# Editing a minibinder against a DUF1795 protein

The target was a DUF1795 domain-containing protein from Acidobacteriota. Its binding site spanned a strand, a helix and the loop following each.

Target sequence: MLRSFLVASIVLSSLSLGLPAQDNGRVFKDPHGAYMLVLRDRWEPVTYKDGAGHTVVDIIYENRERGLLRIRKRHVDREMTPEEFARRMQETSFQFRPGFTRGSLEPFNRGPYPGALLTFDFTYGGRPKTARYYYLKVDPHTFYVLQFEGNPQVLRTMRNRTDLMAQSFRVLG

Starting binder, 64 residues: MSEKTRGALRSYDLFLEQAERAKAEAERKIAAGEEPNLDVLDSYTEGAVEMANILDALIKEEQA

In silico complex, binder last:
């Protein structure tokens, strides 16, 4: 069963007409049925089983070192704003990553959910990385976090693309 | 031990404590015939795992 078939059809139709391609995006639906978003550019989903047998989705730009998107569902016991939750996660986790360098924290309200955009740098395996995390509050106690990570130069050149992908995010059901 | 590693240890302890509380509540619900809230458990467990990986990296740096 194809997991991303609708998005691939749109791209092929554009190329077959011989006109300049327009990146209208490709709809990606979560294999577990929880969410969807529109993938832009060369962001492609890879679905696999982890060591515990759970279905995992990595959304990859060329390879995992250049660009990786992982989408995480997070629960909060007390209601908080997206900015508060993003700050809490930076203070309790991300700031301890090797090579951490603080970036920015700003509102992200381009989609249907209140949101925050957190950026920071870190190192992984001795290589520089940039994180760009979109915190989307989908109900009073639930966030989805779109975790973009990758090569700093790659992520720096596609801010509009990652914003559009985050803006397109929708919870299903 | 560095201050960065000490801070990571405190954060690990906090995530682990919340994960243990969430696990105990899920077990209580199962014993009572109720449906456990696994999203709560998963959230705190994943936080604890992330901090454990950060600690491992910090400790390896300090031993190098």
């Amino acid at each position: 069963m194809l997991r991303s078939f609708l998005v691939a059809s749109i791209v092929l139709s554009s190329l077959s007409l011989g006109l300049p391609a327009q990146d209208n995006g490709r709809v990606f639906k979560d294999p577990h049925g929880a969410y969807m978003l529109v993938l832009r550019d060369r962001w492609e989903p890879v679905t696999y089983k982890d060591g515990a047998g759970h279905t995992v989705v990595d959304i990859i730009y060329e390879n995992r070192e250049r660009g990786l998107l992982r989408i995480r569902k997070r629960h909060v016991d007390r209601e908080m704003t997206p900015e508060e939750f993003a700050r809490r996660m930076q203070e309790t986790s991300f700031q301890f990553r090797p090579g951490f360098t603080r970036g920015s924290l700003e509102p992200f309200n381009r989609g249907p959910y209140p949101g925050a955009l957190l950026t920071f740098d870190f190192t992984y395996g001795g290589r520089p990385k940039t994180a760009r995390y979109y915190y989307l509050k989908v109900d009073p106690h639930t966030f989805y976090v779109l975790q973009f990570e990758g090569n700093p130069q790659v992520l720096r050149t596609m801010r509009n693309r990652t914003d559009l992908m985050a803006q397109s995010f929708r919870v299903l059901g | 031990m560095s201050e960065k590693t000490r801070g990571a240890l405190r954060s690990y302890d906090l995530f682990l404590e919340q994960a243990e509380r969430a696990k105990a509540e899920a077990e209580r619900k199962i014993a009572a015939g109720e449906e456990p809230n696994l999203d709560v458990l998963d959230s705190y467990t994943e936080g604890a795992v992330e901090m454990a990986n950060i600690l491992d990296a910090l400790i390896k740096e300090e031993q190098a």

The target's strand and its loop presented polar side chains: Lys73, Arg74, His75 and Asp77. Its helix carried Met89, Thr92, Ser93 and Phe96, and led into a loop with Arg97 and Pro98. The binder met this surface with two helices.

All structures and changes in binding were computed predictions, and none was checked by measurement. Each mutant was made from, and compared with, the best binder so far, called the baseline.

Mutant 1. Ser11→Glu + Ile54→Val. Ser11, in the binder's first helix, hydrogen-bonded to the backbone of target Thr92; Ile54, in the second, lay against target Phe96 and Arg97. Next to the baseline, this mutant was predicted to bind far worse. No reliable pose emerged. Glutamate may have been too long for serine's bond and valine too short to cover the ring, but the effects could not be separated.

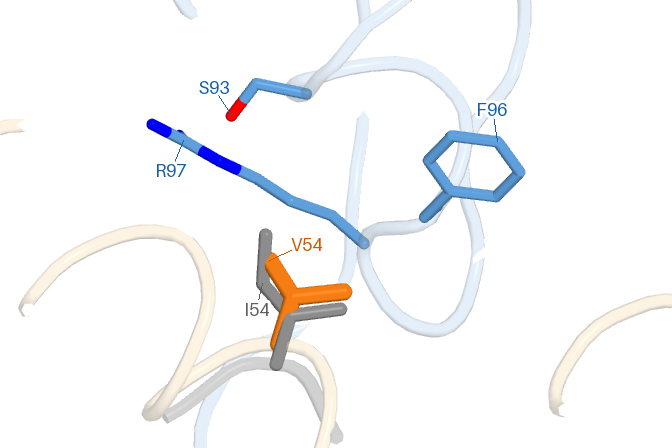
Ile54→Val overlaid on the baseline pose, with the old side chain gray, the new one orange and target Ser93, Phe96 and Arg97 blue. Only one of the repeated predictions is pictured each time, with dashes for its possible hydrogen bonds; some don't hold up in repeat predictions, and the text doesn't count them.

Mutant 2. Ser11→Glu + Glu50→Asp. Ser11 bonded to target Thr92, while Glu50, in the second helix, hydrogen-bonded to target Ser93 and formed a salt bridge with target Arg97. With these edits, the complex was expected to form far less readily. Its geometry was uncertain. Glu11, shared with mutant 1, was a suspect, though aspartate's shorter reach could also have mattered.

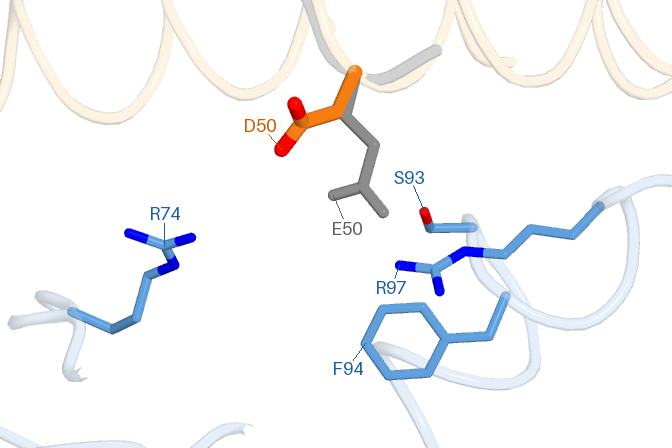
Glu50→Asp overlaid on the baseline pose, near target Arg74, Ser93 and Arg97.

Mutant 3. Glu27→Asp + Asp42→Phe. Neither old residue, one in each helix, touched the target consistently. When the edits were modeled, the complex was stabilized, and this mutant became the baseline. The new residues made no lasting contact either, leaving the gain unexplained.

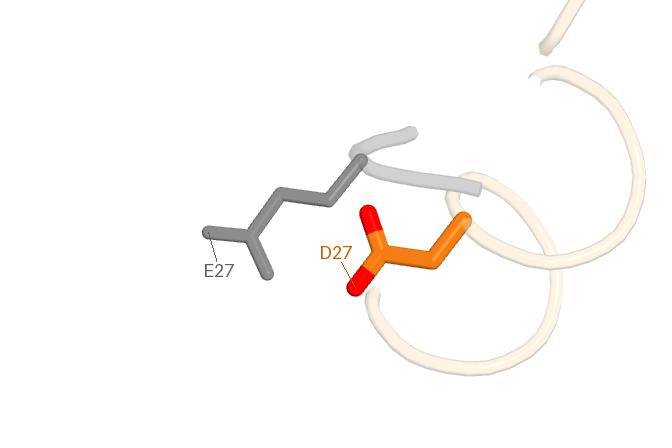
Glu27→Asp, with no target residue close enough to draw.

Mutant 4. Gly7→Phe + Tyr12→Arg. In the first helix, Gly7 grazed target Phe96 and Tyr12 had no regular partner. Given these edits, the binder was predicted to bind far worse. It could not be placed reliably, perhaps because a ring at position 7 took space that target Phe96 needed.

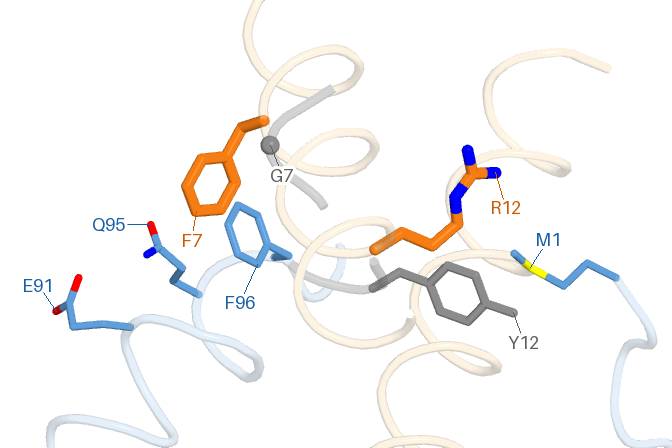
Gly7→Phe + Tyr12→Arg overlaid on the baseline pose, near target Glu91, Gln95 and Phe96.

Mutant 5. Ser11→Phe + Met51→Gln. Ser11 bonded to the backbone of target Thr92, and Met51, in the second helix, rested on target Ser93 and Phe96. In this mutant, predicted recognition of the target was far poorer. There was no dependable pose to inspect. Losing serine's hydroxyl or putting a polar amide beside the target's ring could each have been costly.

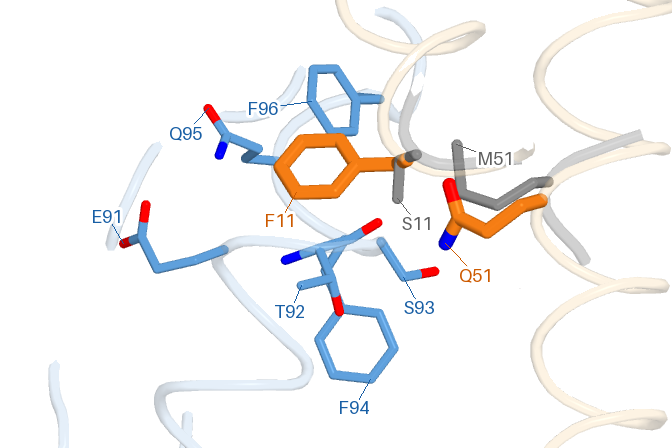
Ser11→Phe + Met51→Gln overlaid on the baseline pose, near target Thr92, Ser93 and Phe96.

Mutant 6. Lys4→Tyr + Leu16→Trp. In the first helix, Lys4 lay along target Phe96 and hydrogen-bonded to the backbone of target Arg97; Leu16 had no persistent contact. In the computational screen, the pair was predicted to weaken binding greatly. No clear arrangement resulted, possibly because a rigid tyrosine could not do both of lysine's jobs.

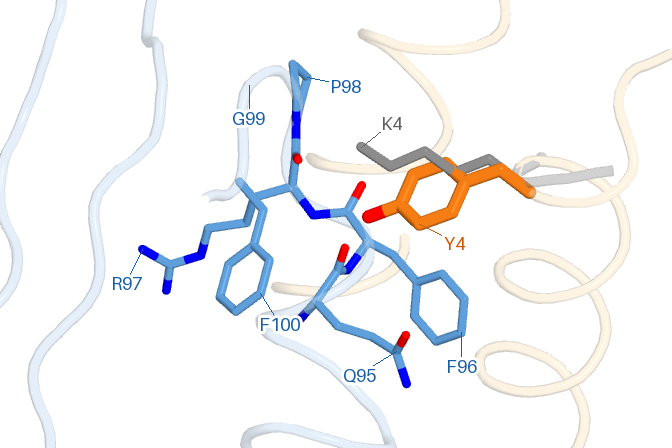
Lys4→Tyr overlaid on the baseline pose, near target Phe96, Arg97 and Pro98.

Mutant 7. Phe15→Leu + Val40→Tyr. Phe15, in the first helix, covered target Thr92, and Val40, in the second, brushed target His75. Compared with the baseline, the mutant bound far worse in the model. Its placement was unreliable. Leucine may have left a gap, or tyrosine may have crowded the strand.

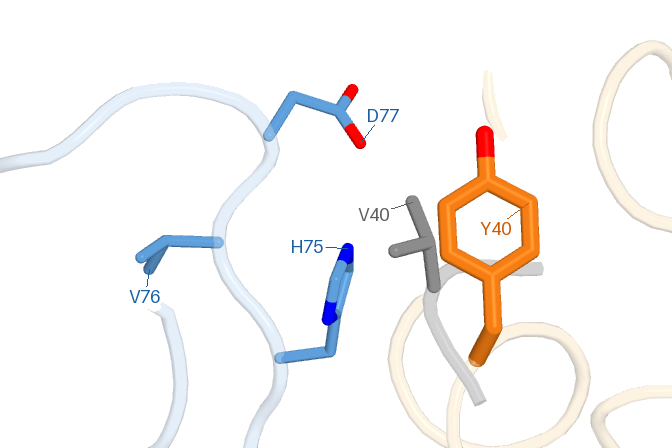
Val40→Tyr with target His75, Val76 and Asp77.

Mutant 8. Asp39→Ile + Glu61→Asp. At opposite ends of the second helix, Asp39 touched and hydrogen-bonded to target His75, and Glu61 leaned on target Pro98. After these edits, the complex was expected to form less readily. Ile39 kept the packing but lost the bond, and the shorter Asp61 scarcely reached the proline. Either loss could have explained the decline.

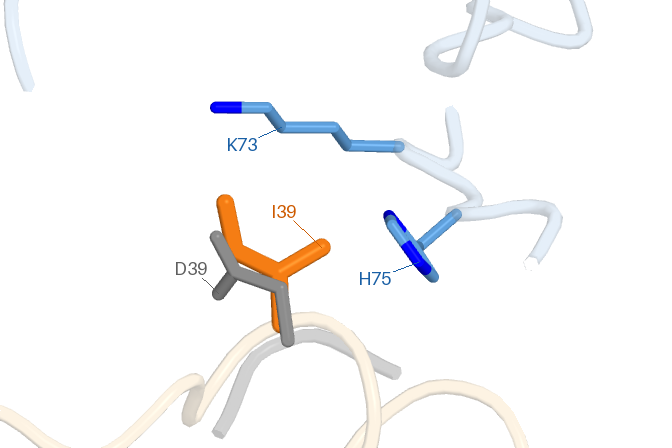
Asp39→Ile with target Lys73 and His75.

Mutant 9. Ala52→Glu + Ile54→His. In the second helix, Ala52 had no regular target partner, while Ile54 sat against target Phe96 and Arg97. When the pair was modeled, the complex was strongly destabilized. No trustworthy pose was found. The more polar histidine may have been a poor substitute for isoleucine's hydrocarbon surface.

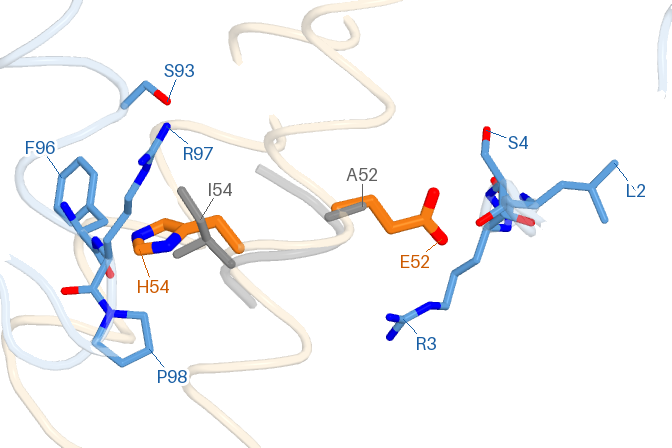
Ala52→Glu + Ile54→His overlaid on the baseline pose, with target residues including Phe96, Arg97 and Pro98.

Mutant 10. Ser43→Val + Val49→Asp. In the second helix, Ser43 hydrogen-bonded to the backbone of target His75, and Val49 made no lasting contact. With these edits, the binder was expected to bind far worse. Val43 touched target Arg74 but could not make the bond, Asp49 found no partner, and binder Asp39 lost its packing against target His75. The missing hydroxyl was a plausible cause, though aspartate might also have weakened the helix.

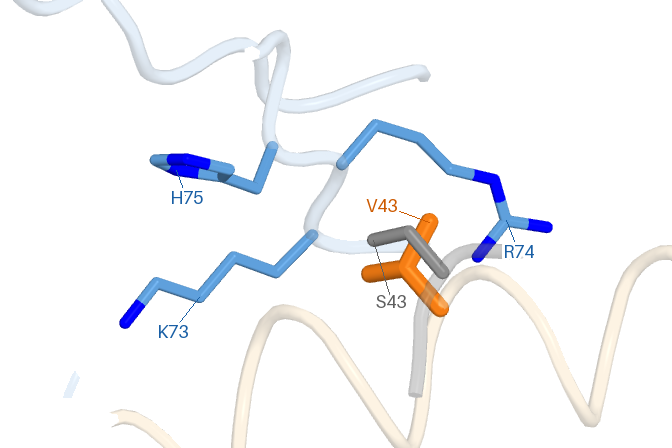
Ser43→Val with target Lys73, Arg74 and His75.

Mutant 11. Leu16→Tyr + Ala57→Ile. Leu16 had no consistent contact, and Ala57, late in the second helix, fitted against target Pro98. In this mutant, computed recognition of the target was far poorer. The pose was uncertain; isoleucine may have been too bulky beside the proline.

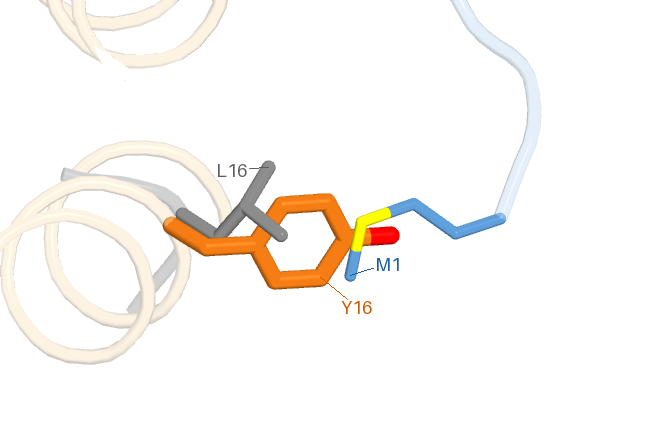
Leu16→Tyr overlaid on the baseline pose, near target Met1.

Mutant 12. Glu46→Ser + Ile54→Val. In the second helix, Glu46 lay against target Arg74 and formed a salt bridge with it, while Ile54 touched target Phe96 and Arg97. The screen predicted that these edits would weaken binding sharply. No reliable complex emerged. Serine could not supply the charge, and Val54, shared with mutant 1, may again have thinned the packing.

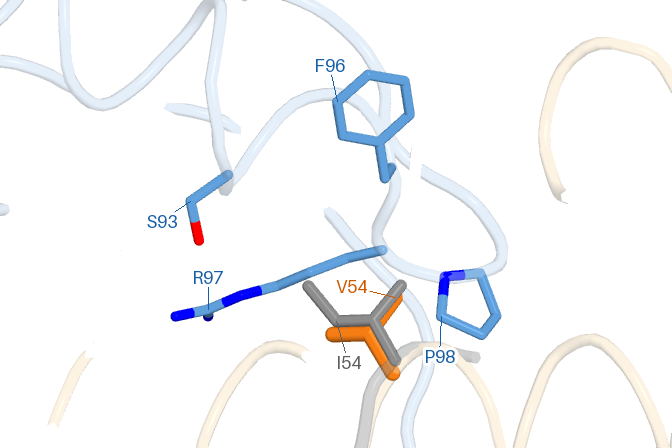
Ile54→Val with target Ser93, Phe96, Arg97 and Pro98.

Mutant 13. Glu20→Arg + Gly47→Asn. Neither Glu20, in the first helix, nor Gly47, in the second, held a target contact. Next to the baseline, this mutant was predicted to bind far better, and both edits were carried forward. Asn47 hydrogen-bonded to target Arg74, while Arg20 had no partner. Binder Phe15 gained contact with target Ser93, binder Tyr44 met target His75, and binder Asp39 shifted its packing from target His75 to Lys73. The new bond was the likelier cause, although Asn47 was never tested alone.

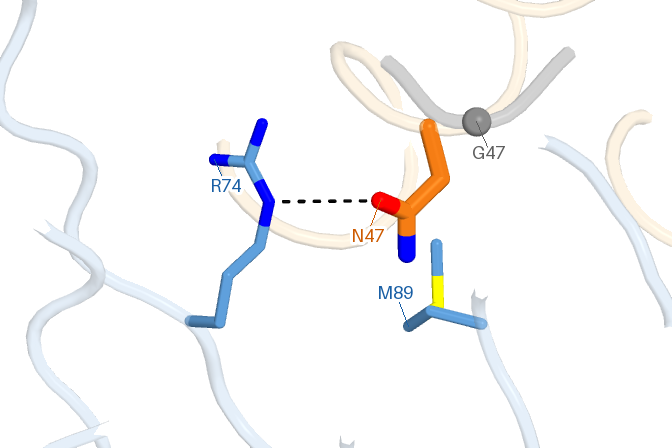
Gly47→Asn with target Arg74 and Met89.

Mutant 14. Gly7→Ser + Ser43→Asn. Gly7 skimmed target Phe96; Ser43 nestled against target Arg74 and His75, bonding to the latter's backbone. With these edits, the complex was predicted to form far less readily. Ser7 made fuller contact with target Phe96, but Asn43 kept only target Arg74. As in mutant 10, the backbone bond vanished, suggesting that this spot suited a short hydroxyl side chain.

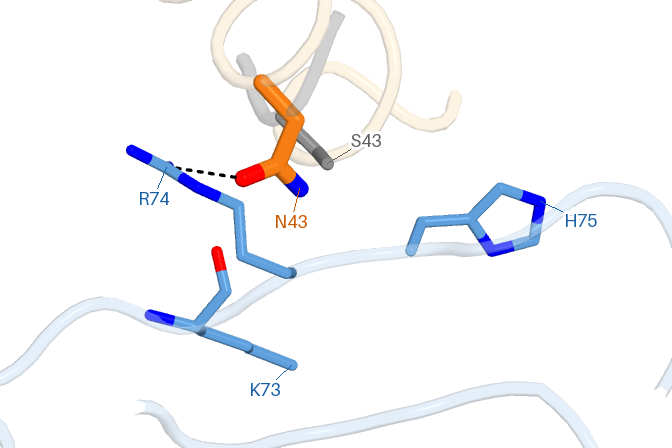
Ser43→Asn with target Lys73, Arg74 and His75.

Mutant 15. Glu50→Ile + Ala57→Val. In this baseline Glu50 had no persistent contact, and Ala57 still met target Pro98. Modeling the edits gave a greatly destabilized complex. Ile50 grazed target Arg74 and Ser93, and Val57 stayed on the proline. Binder Glu46 gained a salt bridge to target Arg72 and packing against target Arg74, while binder Phe15 lost target Ser93. These mixed changes did not clearly explain the drop, though mutant 11 had also enlarged position 57.

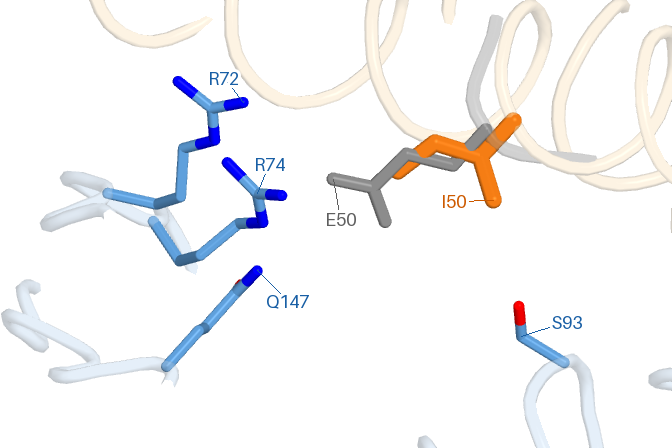
Glu50→Ile with target Arg72, Arg74 and Ser93.

Mutant 16. Leu16→Arg + Ala64→Ser. Neither Leu16 nor Ala64, at the binder's tail, touched the target consistently. Given these edits, the binder was expected to bind better, and it became the baseline. Neither new residue held a contact, but binder Leu58 now reached target Phe96, so the benefit may have been indirect.

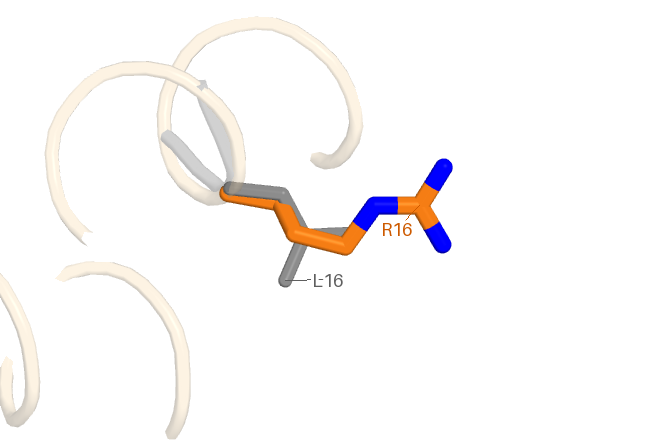
Leu16→Arg, with no target residue near enough to show.

Mutant 17. Glu46→Asp + Ile54→Gln. Glu46 formed a salt bridge with target Arg74, and Ile54 rested on target Phe96 and Arg97. In this mutant, predicted recognition was far poorer. The pose shifted: Asp46 kept the bridge and Gln54 hydrogen-bonded to target Ser93 and Arg97, but binder positions 54 and 58 both lost target Phe96. The new polar bonds apparently did not make up for the lost hydrophobic packing.

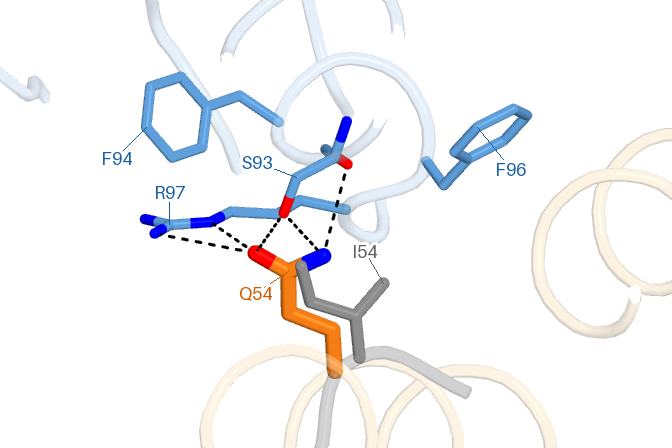
Ile54→Gln with target Ser93, Phe96 and Arg97.

The best design was mutant 16, predicted to bind far better than the start and with a confidently modeled interface. It carried Leu16→Arg + Glu20→Arg + Glu27→Asp + Asp42→Phe + Gly47→Asn + Ala64→Ser.

Final binder: MSEKTRGALRSYDLFREQARRAKAEADRKIAAGEEPNLDVLFSYTENAVEMANILDALIKEEQS

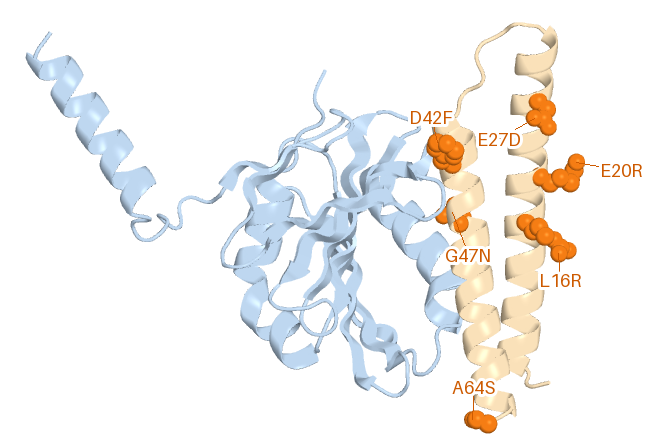
The final complex, with the target pale blue, the binder pale orange and side chains that differ from the start as orange spheres.

Because edits came in pairs, the preferences at single positions were inferences. The predictions favored a largely hydrophobic cradle for target Phe96, made from binder Ala8, Met51, Ile54, Leu58 and the long side chain of Lys4. Beside it, binder Phe15 covered target Met89, Thr92 and Ser93, and the small binder Ala57 fitted target Pro98. They also favored keeping the hydrogen bonds from binder Lys4, Ser11 and Ser43 to the target's backbone.

Along the target's strand and its loop, the predictions favored polar partners: binder Asp39 for target Lys73, binder Glu46 and Asn47 for target Arg74, and binder Tyr44 for target Asp77. They disfavored mutants that replaced binder Ser11 or Ser43, enlarged Gly7 or Ala57, or made Ile54 shorter or more polar. Every predicted gain came from leaving the contacting residues alone and editing positions that had no lasting contact with the target.